The target is large ribosomal subunit protein uL30.

Target sequence: MSKTKEGTIKVKLVRSLIGIPEKQRRIVRALGLRKLNKIRIHKDTSSIRGMITKVNHLVIVERDKK

Starting nanobody (VHH) sequence: QVKLEESGGGLVQAGGSLRLSCAASGRTSSLNQMGWFRQTPGKERELVAAIFWSDGSTHYADSVKGRFTISRDNAKSTVYLQMNSLKPEDTAVYYCAALFKYEIDYYWGPGTQVTVSS

The predicted pose of the binder on its target:
């Protein structure tokens, strides 16, 4: 069963980056989230998961998960 | 273990209101956010509203802004969704969701059906 996008994570930036440490801002930029309410779809890899966990207080993660 | 207990769904006529509740237990000291997603058959589960536990800030899907209000009782680790001016297109199974610090996988409630008849 490959189909349902298993292997993808949709990430939306929903909080301001004002006052956020530069290390976390770099992670947000690396995820492709350059402005508020921007959405990006990424492959579900350990690297992407690691990045998201470091900024999960700034984003909403939407996944198709069974 | 983490449990999410939902209540408040049901059948209502268009223009009506419903209030959903979801209480979290287990690991609640590390809550990062709670919220509501919804799903109709054959479609992806979509965000409705979320509230971040650190400061109570909220986020809404565009389709529900101005009609739905998310709130919380921080001491009870409970989130509420007040749904006003309901439309038939709001019909869906509504899932409570919780995210804990340093994780990316939401914990999900069993879902509650909301049906809005015209």
């Amino acid at each position: 069963m490959s189909k349902t996008k298993e292997g993808t994570i949709k990430v939306k930036l929903v909080r301001s980056l004002i006052g956020i440490p530069e290390k976390q801002r770099r992670i947000v930029r690396a995820l492709g989230l350059r402005k508020l309410n921007k959405i990006r779809i990424h492959k579900d890899t350990s690297s992407i998961r690691g990045m998201i966990t470091k900024v999960n207080h700034l984003v909403i993660v939407e996944r198709d998960k069974k | 273990q983490v449990k999410l207990e939902e209540s408040g769904g049901g059948l209502v006529q268009a223009g009506g209101s419903l209030r959903l509740s979801c209480a979290a237990s287990g690991r609640t000291s590390s809550l990062n956010q709670m919220g509501w997603f919804r799903q109709t058959p054959g479609k992806e589960r979509e965000l409705v509203a979320a509230i971040f536990w650190s400061d109570g800030s909220t986020h809404y899907a565009d389709s529900v802004k101005g009609r739905f209000t998310i709130s919380r009782d921080n001491a009870k680790s409970t989130v509420y969704l007040q749904m006003n001016s309901l439309k038939p297109e709001d019909t869906a199974v509504y899932y409570c969701a919780a995210l804990f610090k340093y994780e990316i996988d939401y914990y999900w409630g069993p879902g509650t059906q909301v049906t809005v008849s015209s």

The structures and effects on binding described here are a prediction model's estimates, presumably sensible but never measured.

Round 1 puts arginine in place of Ser54 in the binder's CDR2 (numbering is sequential along each chain). The serine only grazes target Arg15. Predicted affinity is essentially unchanged, and the starting design remains the reference, the best design so far. The arginine finds no lasting partner, which suggests that this position contributes little.

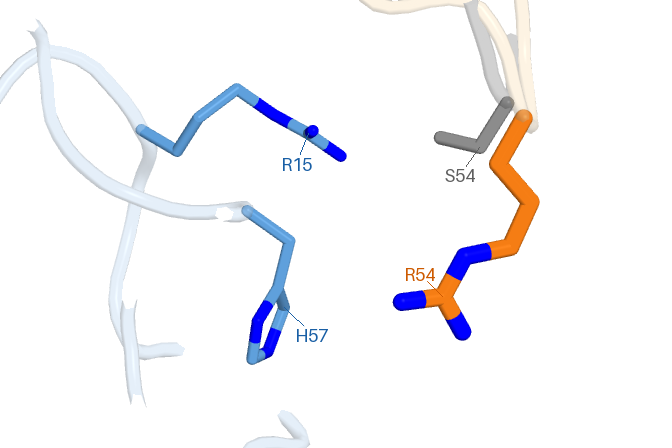
Arginine in place of Ser54 near target Arg15 and His57, with the old side chain gray, the new one orange and target residues blue. Throughout, dashed lines are the polar contacts of just the one model drawn; the text counts only contacts that most of the models share.

Round 2 combines histidine in place of Phe52 in CDR2 with asparagine in place of Lys101 in CDR3. Phe52 rests against target Val14, Arg15 and His57, while Lys101 brushes target Asn56. The variant is expected to be a weaker binder. It cannot be placed reliably on the target; a more polar ring may suit the patch poorly, but the substitutions cannot be judged separately.

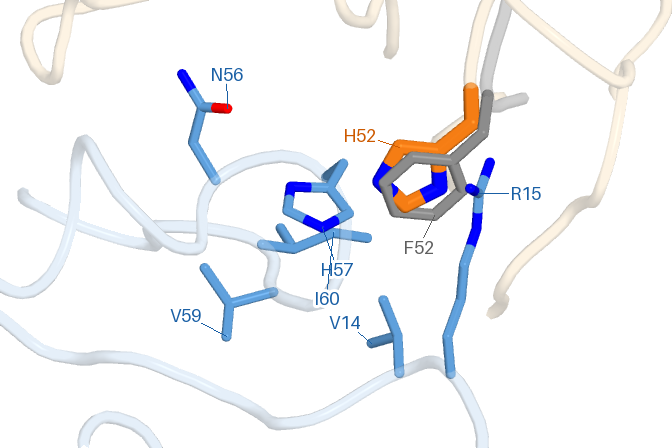
Histidine in place of Phe52, beside target Val14, Arg15 and His57.

Round 3 tries tyrosine in place of Asp55, asparagine in place of Ser57 and phenylalanine in place of Tyr106. In CDR2, Asp55 forms a salt bridge with target Arg15, which Ser57 lightly touches. In CDR3, Tyr106 lies against target Val61 and hydrogen-bonds to its backbone. Predicted affinity decreases. No dependable pose emerges, so the loss of the charge pair is only one possible cause.

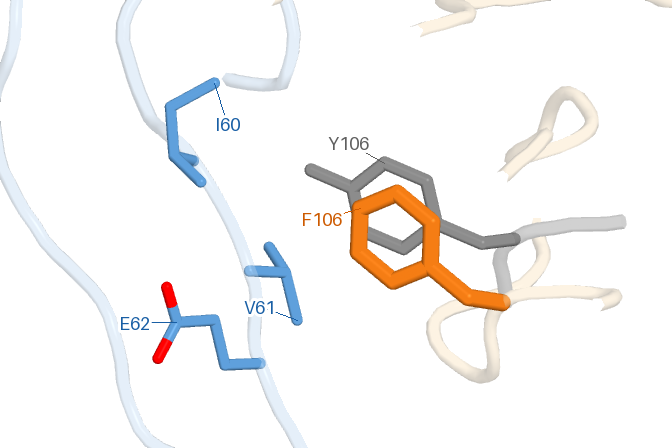
Phenylalanine in place of Tyr106, with target Ile60, Val61 and Glu62.

Round 4 has alanine in place of Phe52 and asparagine in place of Asp105. The phenylalanine covers target Val14, Arg15 and His57, and the CDR3 aspartate forms salt bridges with target Arg63 and Lys65. A weaker binder is expected. Its placement is uncertain, though removing either the ring or the negative charge could be costly.

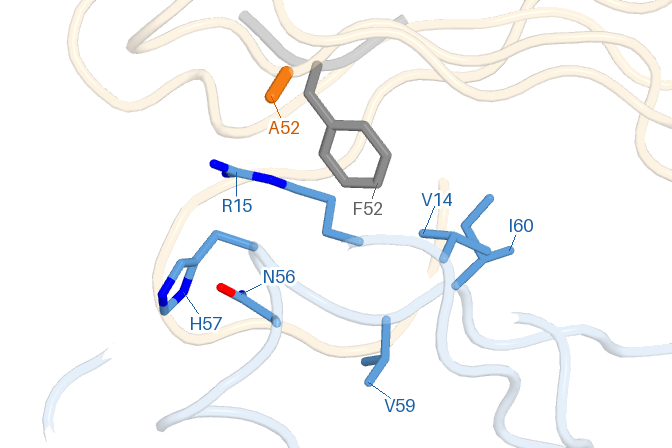
Alanine in place of Phe52, near target Val14, Arg15 and His57.

Round 5 makes a single substitution, arginine in place of Phe52, at the same patch around target Val14 and Arg15. Predicted affinity falls. There is no trustworthy pose to inspect, but a flexible, positive side chain is plausibly a poor replacement for a nonpolar ring next to the target's own arginine.

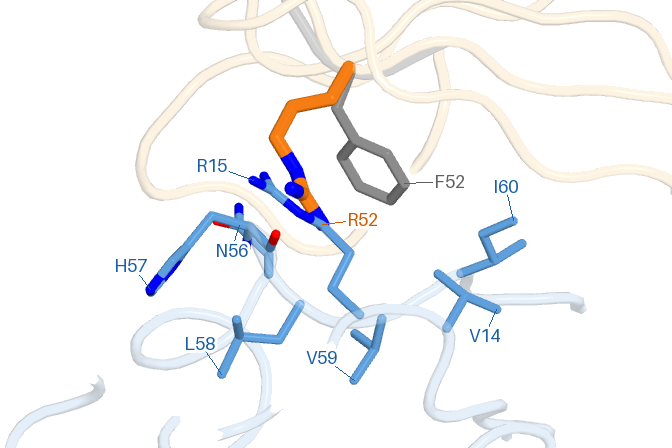
Arginine in place of Phe52, overlaid on the reference pose with target Val14, Arg15 and His57.

Round 6 puts tryptophan in place of Tyr106, the CDR3 residue that contacts target Val61 and hydrogen-bonds to its backbone. This design is expected to be a stronger binder and becomes the reference. Trp106 keeps the hydrogen bond to that target strand. Its larger ring may cover the surface better, although no new contact appears to explain the gain.

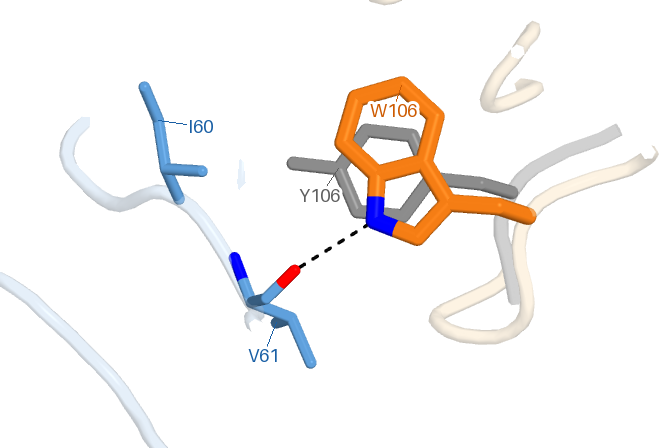
Tryptophan in place of Tyr106, beside target Ile60 and Val61.

Round 7 introduces glutamine in place of Asp55 and threonine in place of Ser57. The aspartate pairs with target Arg15, which the serine just reaches. Predicted affinity decreases relative to the Trp106 reference. Thr57 now leans on Arg15, but Gln55 only skims target His57. Binder Phe52 also loses contact with Arg15, and the backbone of binder Glu103 no longer bonds to target Asn56. The threonine's packing apparently cannot make up for these losses and the missing salt bridge.

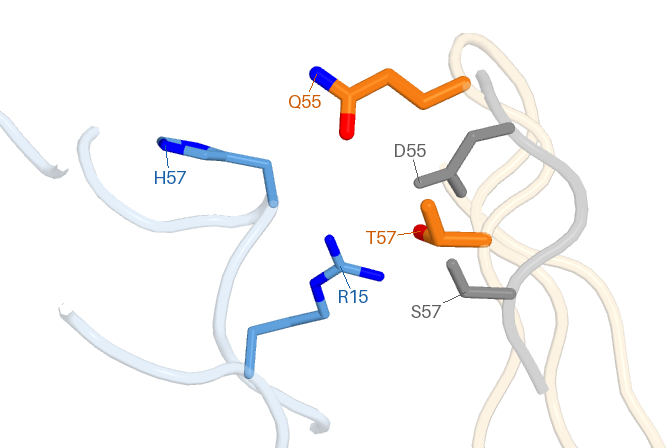
Glutamine in place of Asp55 and threonine in place of Ser57, with target Arg15 and His57.

Round 8 pairs tyrosine in place of Asn32 with tyrosine in place of Trp106. Asn32, in CDR1, makes glancing contact with target Asn56 and His57, and Trp106 bonds to the backbone of target Val61. The result is expected to be a much weaker binder, and its pose is unresolved. Undoing round 6 probably accounts for part of the drop, and a bulky ring at position 32 may add crowding.

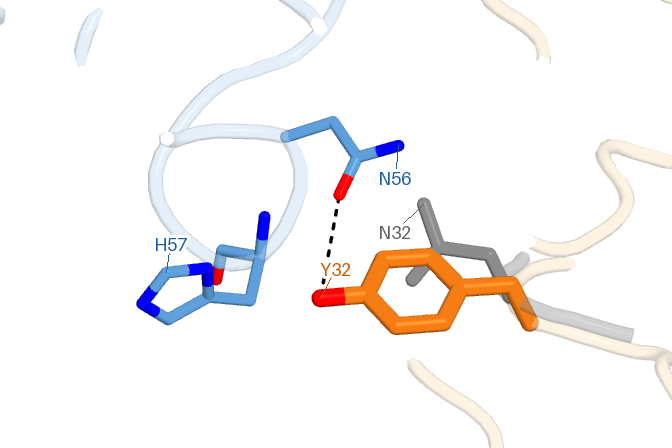
Tyrosine in place of Asn32, near target Asn56 and His57.

Round 9 uses leucine in place of His59 in CDR2 and lysine in place of Phe100 in CDR3. His59 hydrogen-bonds to target Lys12 and sits against target Val14 and Ile60; Phe100 scarcely meets target Asn56. Predicted affinity goes down. Leu59 retains only the Val14 contact and Lys100 stays peripheral, although binder Asp105 and Trp106 gain packing against target Arg63 and Ile60, respectively. Leucine's side chain cannot hydrogen-bond, which may contribute to the decline.

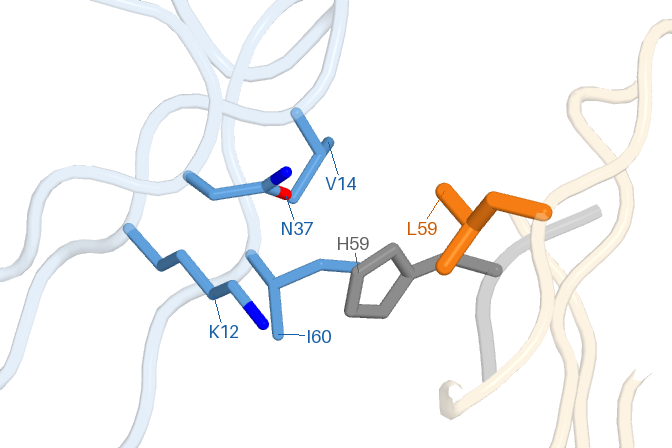
Leucine in place of His59, among target Lys12, Val14 and Ile60.

Round 10 brings together valine in place of Phe52, threonine in place of His59 and methionine in place of Asp105. Between them, the rings contact target Lys12, Val14, Arg15, His57 and Ile60, while Asp105 pairs with target Arg49 and Arg63 in this reference. Predicted affinity decreases sharply. The binding geometry is unclear, but shrinking both rings while removing a charge probably weakens several parts of the interface at once.

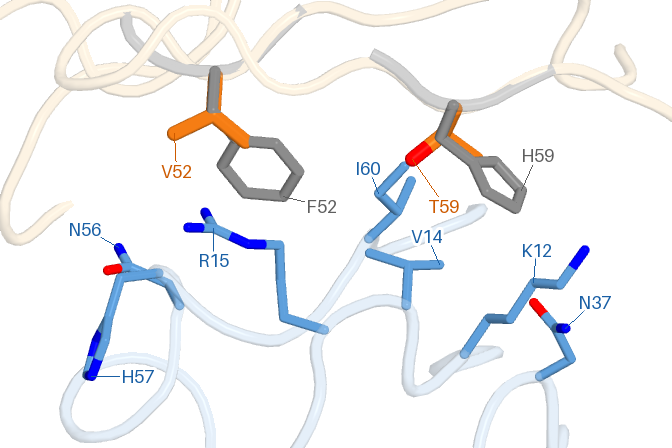
Valine in place of Phe52 and threonine in place of His59, overlaid on the reference pose with target Lys12, Val14, Arg15 and Ile60.

Round 11 tests tyrosine in place of Phe52 with glycine in place of Asp55. Both original residues engage target Arg15, one by packing and the other by charge. A far weaker binder is expected, with no reliable arrangement on the target. The ring survives, so the trouble may lie in its added hydroxyl, the missing charge or a more flexible CDR2.

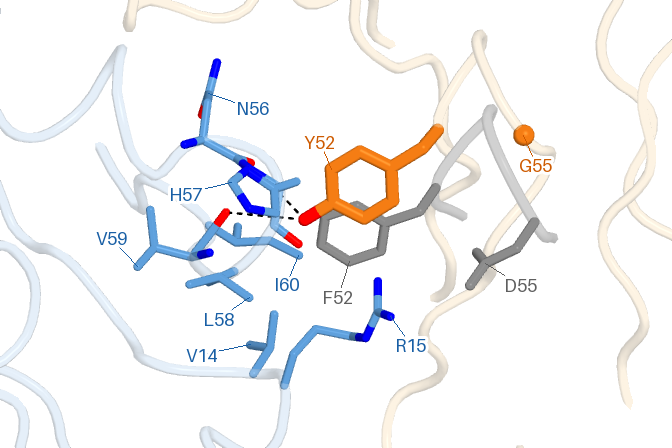
Tyrosine in place of Phe52 and glycine in place of Asp55, near target Val14, Arg15 and His57.

Round 12 puts isoleucine in place of both Phe52 and Tyr102. Phe52 occupies its patch by target Val14, whereas Tyr102 in CDR3 only brushes target Thr53 and Asn56. Predicted affinity drops steeply, and no clear pose is found. A branched side chain may fail to reproduce the flat face of Phe52, though the loss of Tyr102 could matter too.

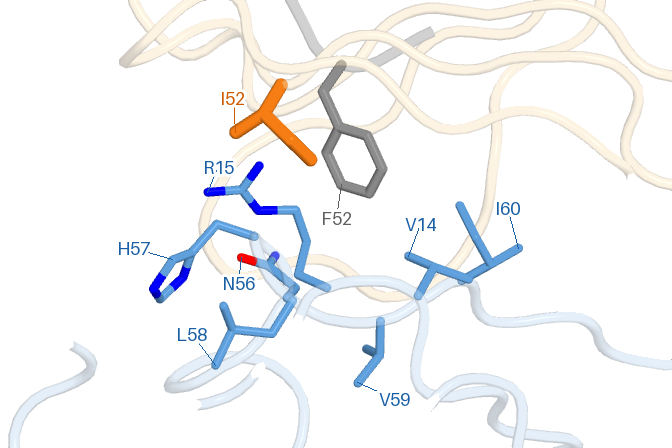
Isoleucine in place of Phe52, with target Val14, Arg15 and His57.

Round 13 tries leucine in place of Phe52 alone, again replacing the ring that meets target Val14, Arg15 and His57. This variant is expected to be a much weaker binder. Its contacts cannot be assigned with confidence. Since leucine is also nonpolar, the result suggests that hydrophobicity is not enough here and that phenylalanine's size and flat shape matter.

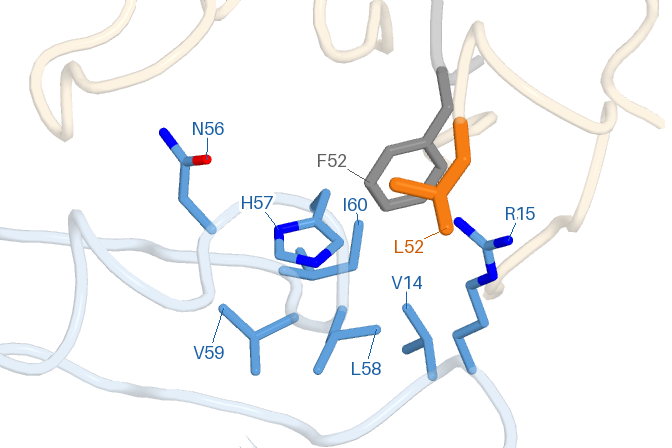
Leucine in place of Phe52, beside target Val14, Arg15 and His57.

Round 14 alters CDR3, with threonine in place of Leu99 and valine in place of Ile104. Leu99 has no persistent target contact in the reference, while Ile104 nestles against target Ile9, Arg49 and Ile52. Predicted affinity increases, and both substitutions join Trp106 in the reference.

Thr99 also stays off the target, but Val104 keeps the isoleucine's partners and adds target Val61. Elsewhere, binder Ser57 settles against target Arg15, while the bond from binder Glu103 to target Asn56 and the salt bridge from binder Asp105 to target Arg63 disappear. The smaller valine may fit more snugly between the target's helix and strands, though an indirect effect of Thr99 is also possible.

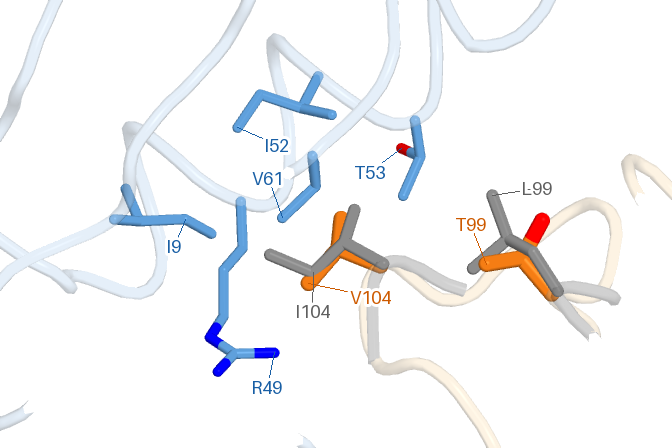
Valine in place of Ile104 and threonine in place of Leu99, with target Ile9, Arg49, Ile52 and Val61.

Round 15 has proline in place of Phe52 and asparagine in place of Tyr107. Phe52 now reaches target Ile60 as well as Val14, Arg15 and His57; Tyr107 in CDR3 has no stable partner on the target. There is a large decrease in predicted affinity. Neither new residue holds a target contact, and binder Asp55 and Ser57 both let go of target Arg15. Proline may distort CDR2 in addition to removing its aromatic surface.

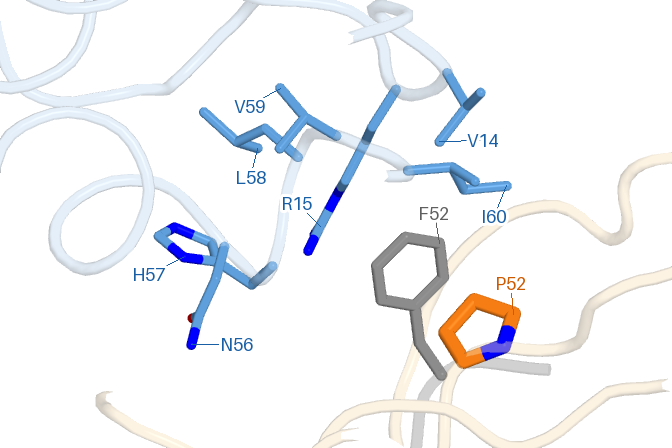
Proline in place of Phe52, near target Val14, Arg15, His57 and Ile60.

Round 16 combines leucine in place of Asn32, valine in place of Asp55 and glycine in place of Ser57. Asn32 lies against target Asn56 and bonds to its backbone. Asp55 and Ser57 hold target Arg15 through a salt bridge and a hydrogen bond, respectively. The design is expected to be a stronger binder, and all three substitutions pass into the reference.

The binder shifts on the target. Leu32 meets target Thr53 and Asn56, Val55 rests on target His57, and Gly57 hardly reaches Arg15. CDR3 gains contacts along the target helix: binder Lys101 meets Thr53, and binder Tyr102 contacts Gly50 and makes a backbone hydrogen bond to Arg49. In exchange, binder His59 gives up target Lys12 and Ile60, and Val104 leaves target Ile52. The new contacts seem to outweigh those lost, but no single substitution can be credited.

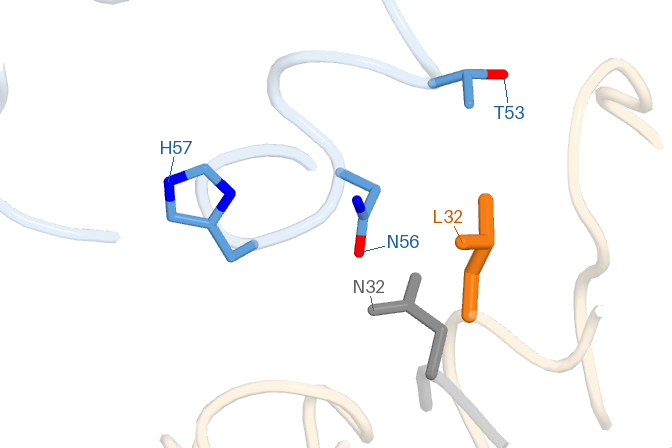
Leucine in place of Asn32, beside target Thr53, Asn56 and His57.

Round 17 puts valine in place of Leu32 and phenylalanine in place of Tyr107. Leu32 spans target Thr53 and Asn56, while Tyr107 still lacks a consistent contact. Predicted affinity decreases greatly. Val32 reaches only Asn56, and the pose moves again. Binder His59 and Val104 recover their earlier partners, but Val55 loses target His57, Lys101 loses target Thr53, and Tyr102 loses its bond to target Arg49. Valine may be too short to support the arrangement along the helix, although its effect is not isolated.

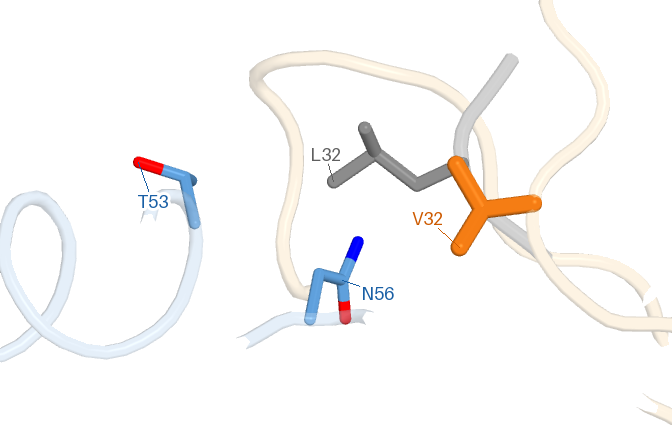
Valine in place of Leu32, with target Thr53 and Asn56.

The best design overall is the reference from round 16: QVKLEESGGGLVQAGGSLRLSCAASGRTSSLLQMGWFRQTPGKERELVAAIFWSVGGTHYADSVKGRFTISRDNAKSTVYLQMNSLKPEDTAVYYCAATFKYEVDWYWGPGTQVTVSS

It carries Leu32, Val55, Gly57, Thr99, Val104 and Trp106. It is expected to be a much stronger binder than the starting nanobody, with moderate confidence in the modelled interface.

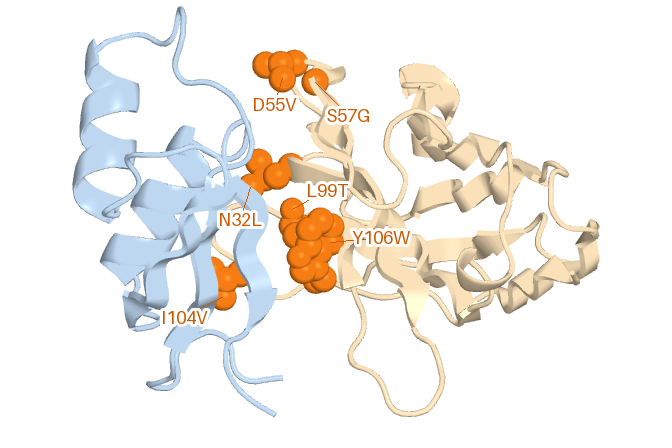
The final complex, with the target pale blue, the binder pale orange and side chains that differ from the start as orange spheres.

For this target, the predictions favor phenylalanine at binder position 52, lying against target Val14, Arg15, His57 and Ile60. Along the target's strand, they favor tryptophan at binder position 106, contacting Ile60 and bonding to the backbone of Val61. Binder Gln33 and Leu47, neither of them varied, support this region with hydrogen bonds to the target backbone and packing, respectively. An acidic residue at binder position 105 complements target Arg63, and binder His59 covers target Val14.

Toward the target helix, the favored binder has a compact nonpolar valine at 104, introduced with Thr99, and a leucine at 32 long enough to reach target Thr53, introduced with Val55 and Gly57. Binder Lys101 and Tyr102 then lie along that helix. The salt bridge to target Arg15 appears dispensable in this combination, although the other variants that remove it lose predicted affinity.

The predictions argue most clearly against replacing Phe52, since every variant that does so is expected to be a weaker binder. On less direct evidence from combined substitutions, they also discourage tyrosine or valine at binder position 32, replacing His59 and neutralizing Asp105.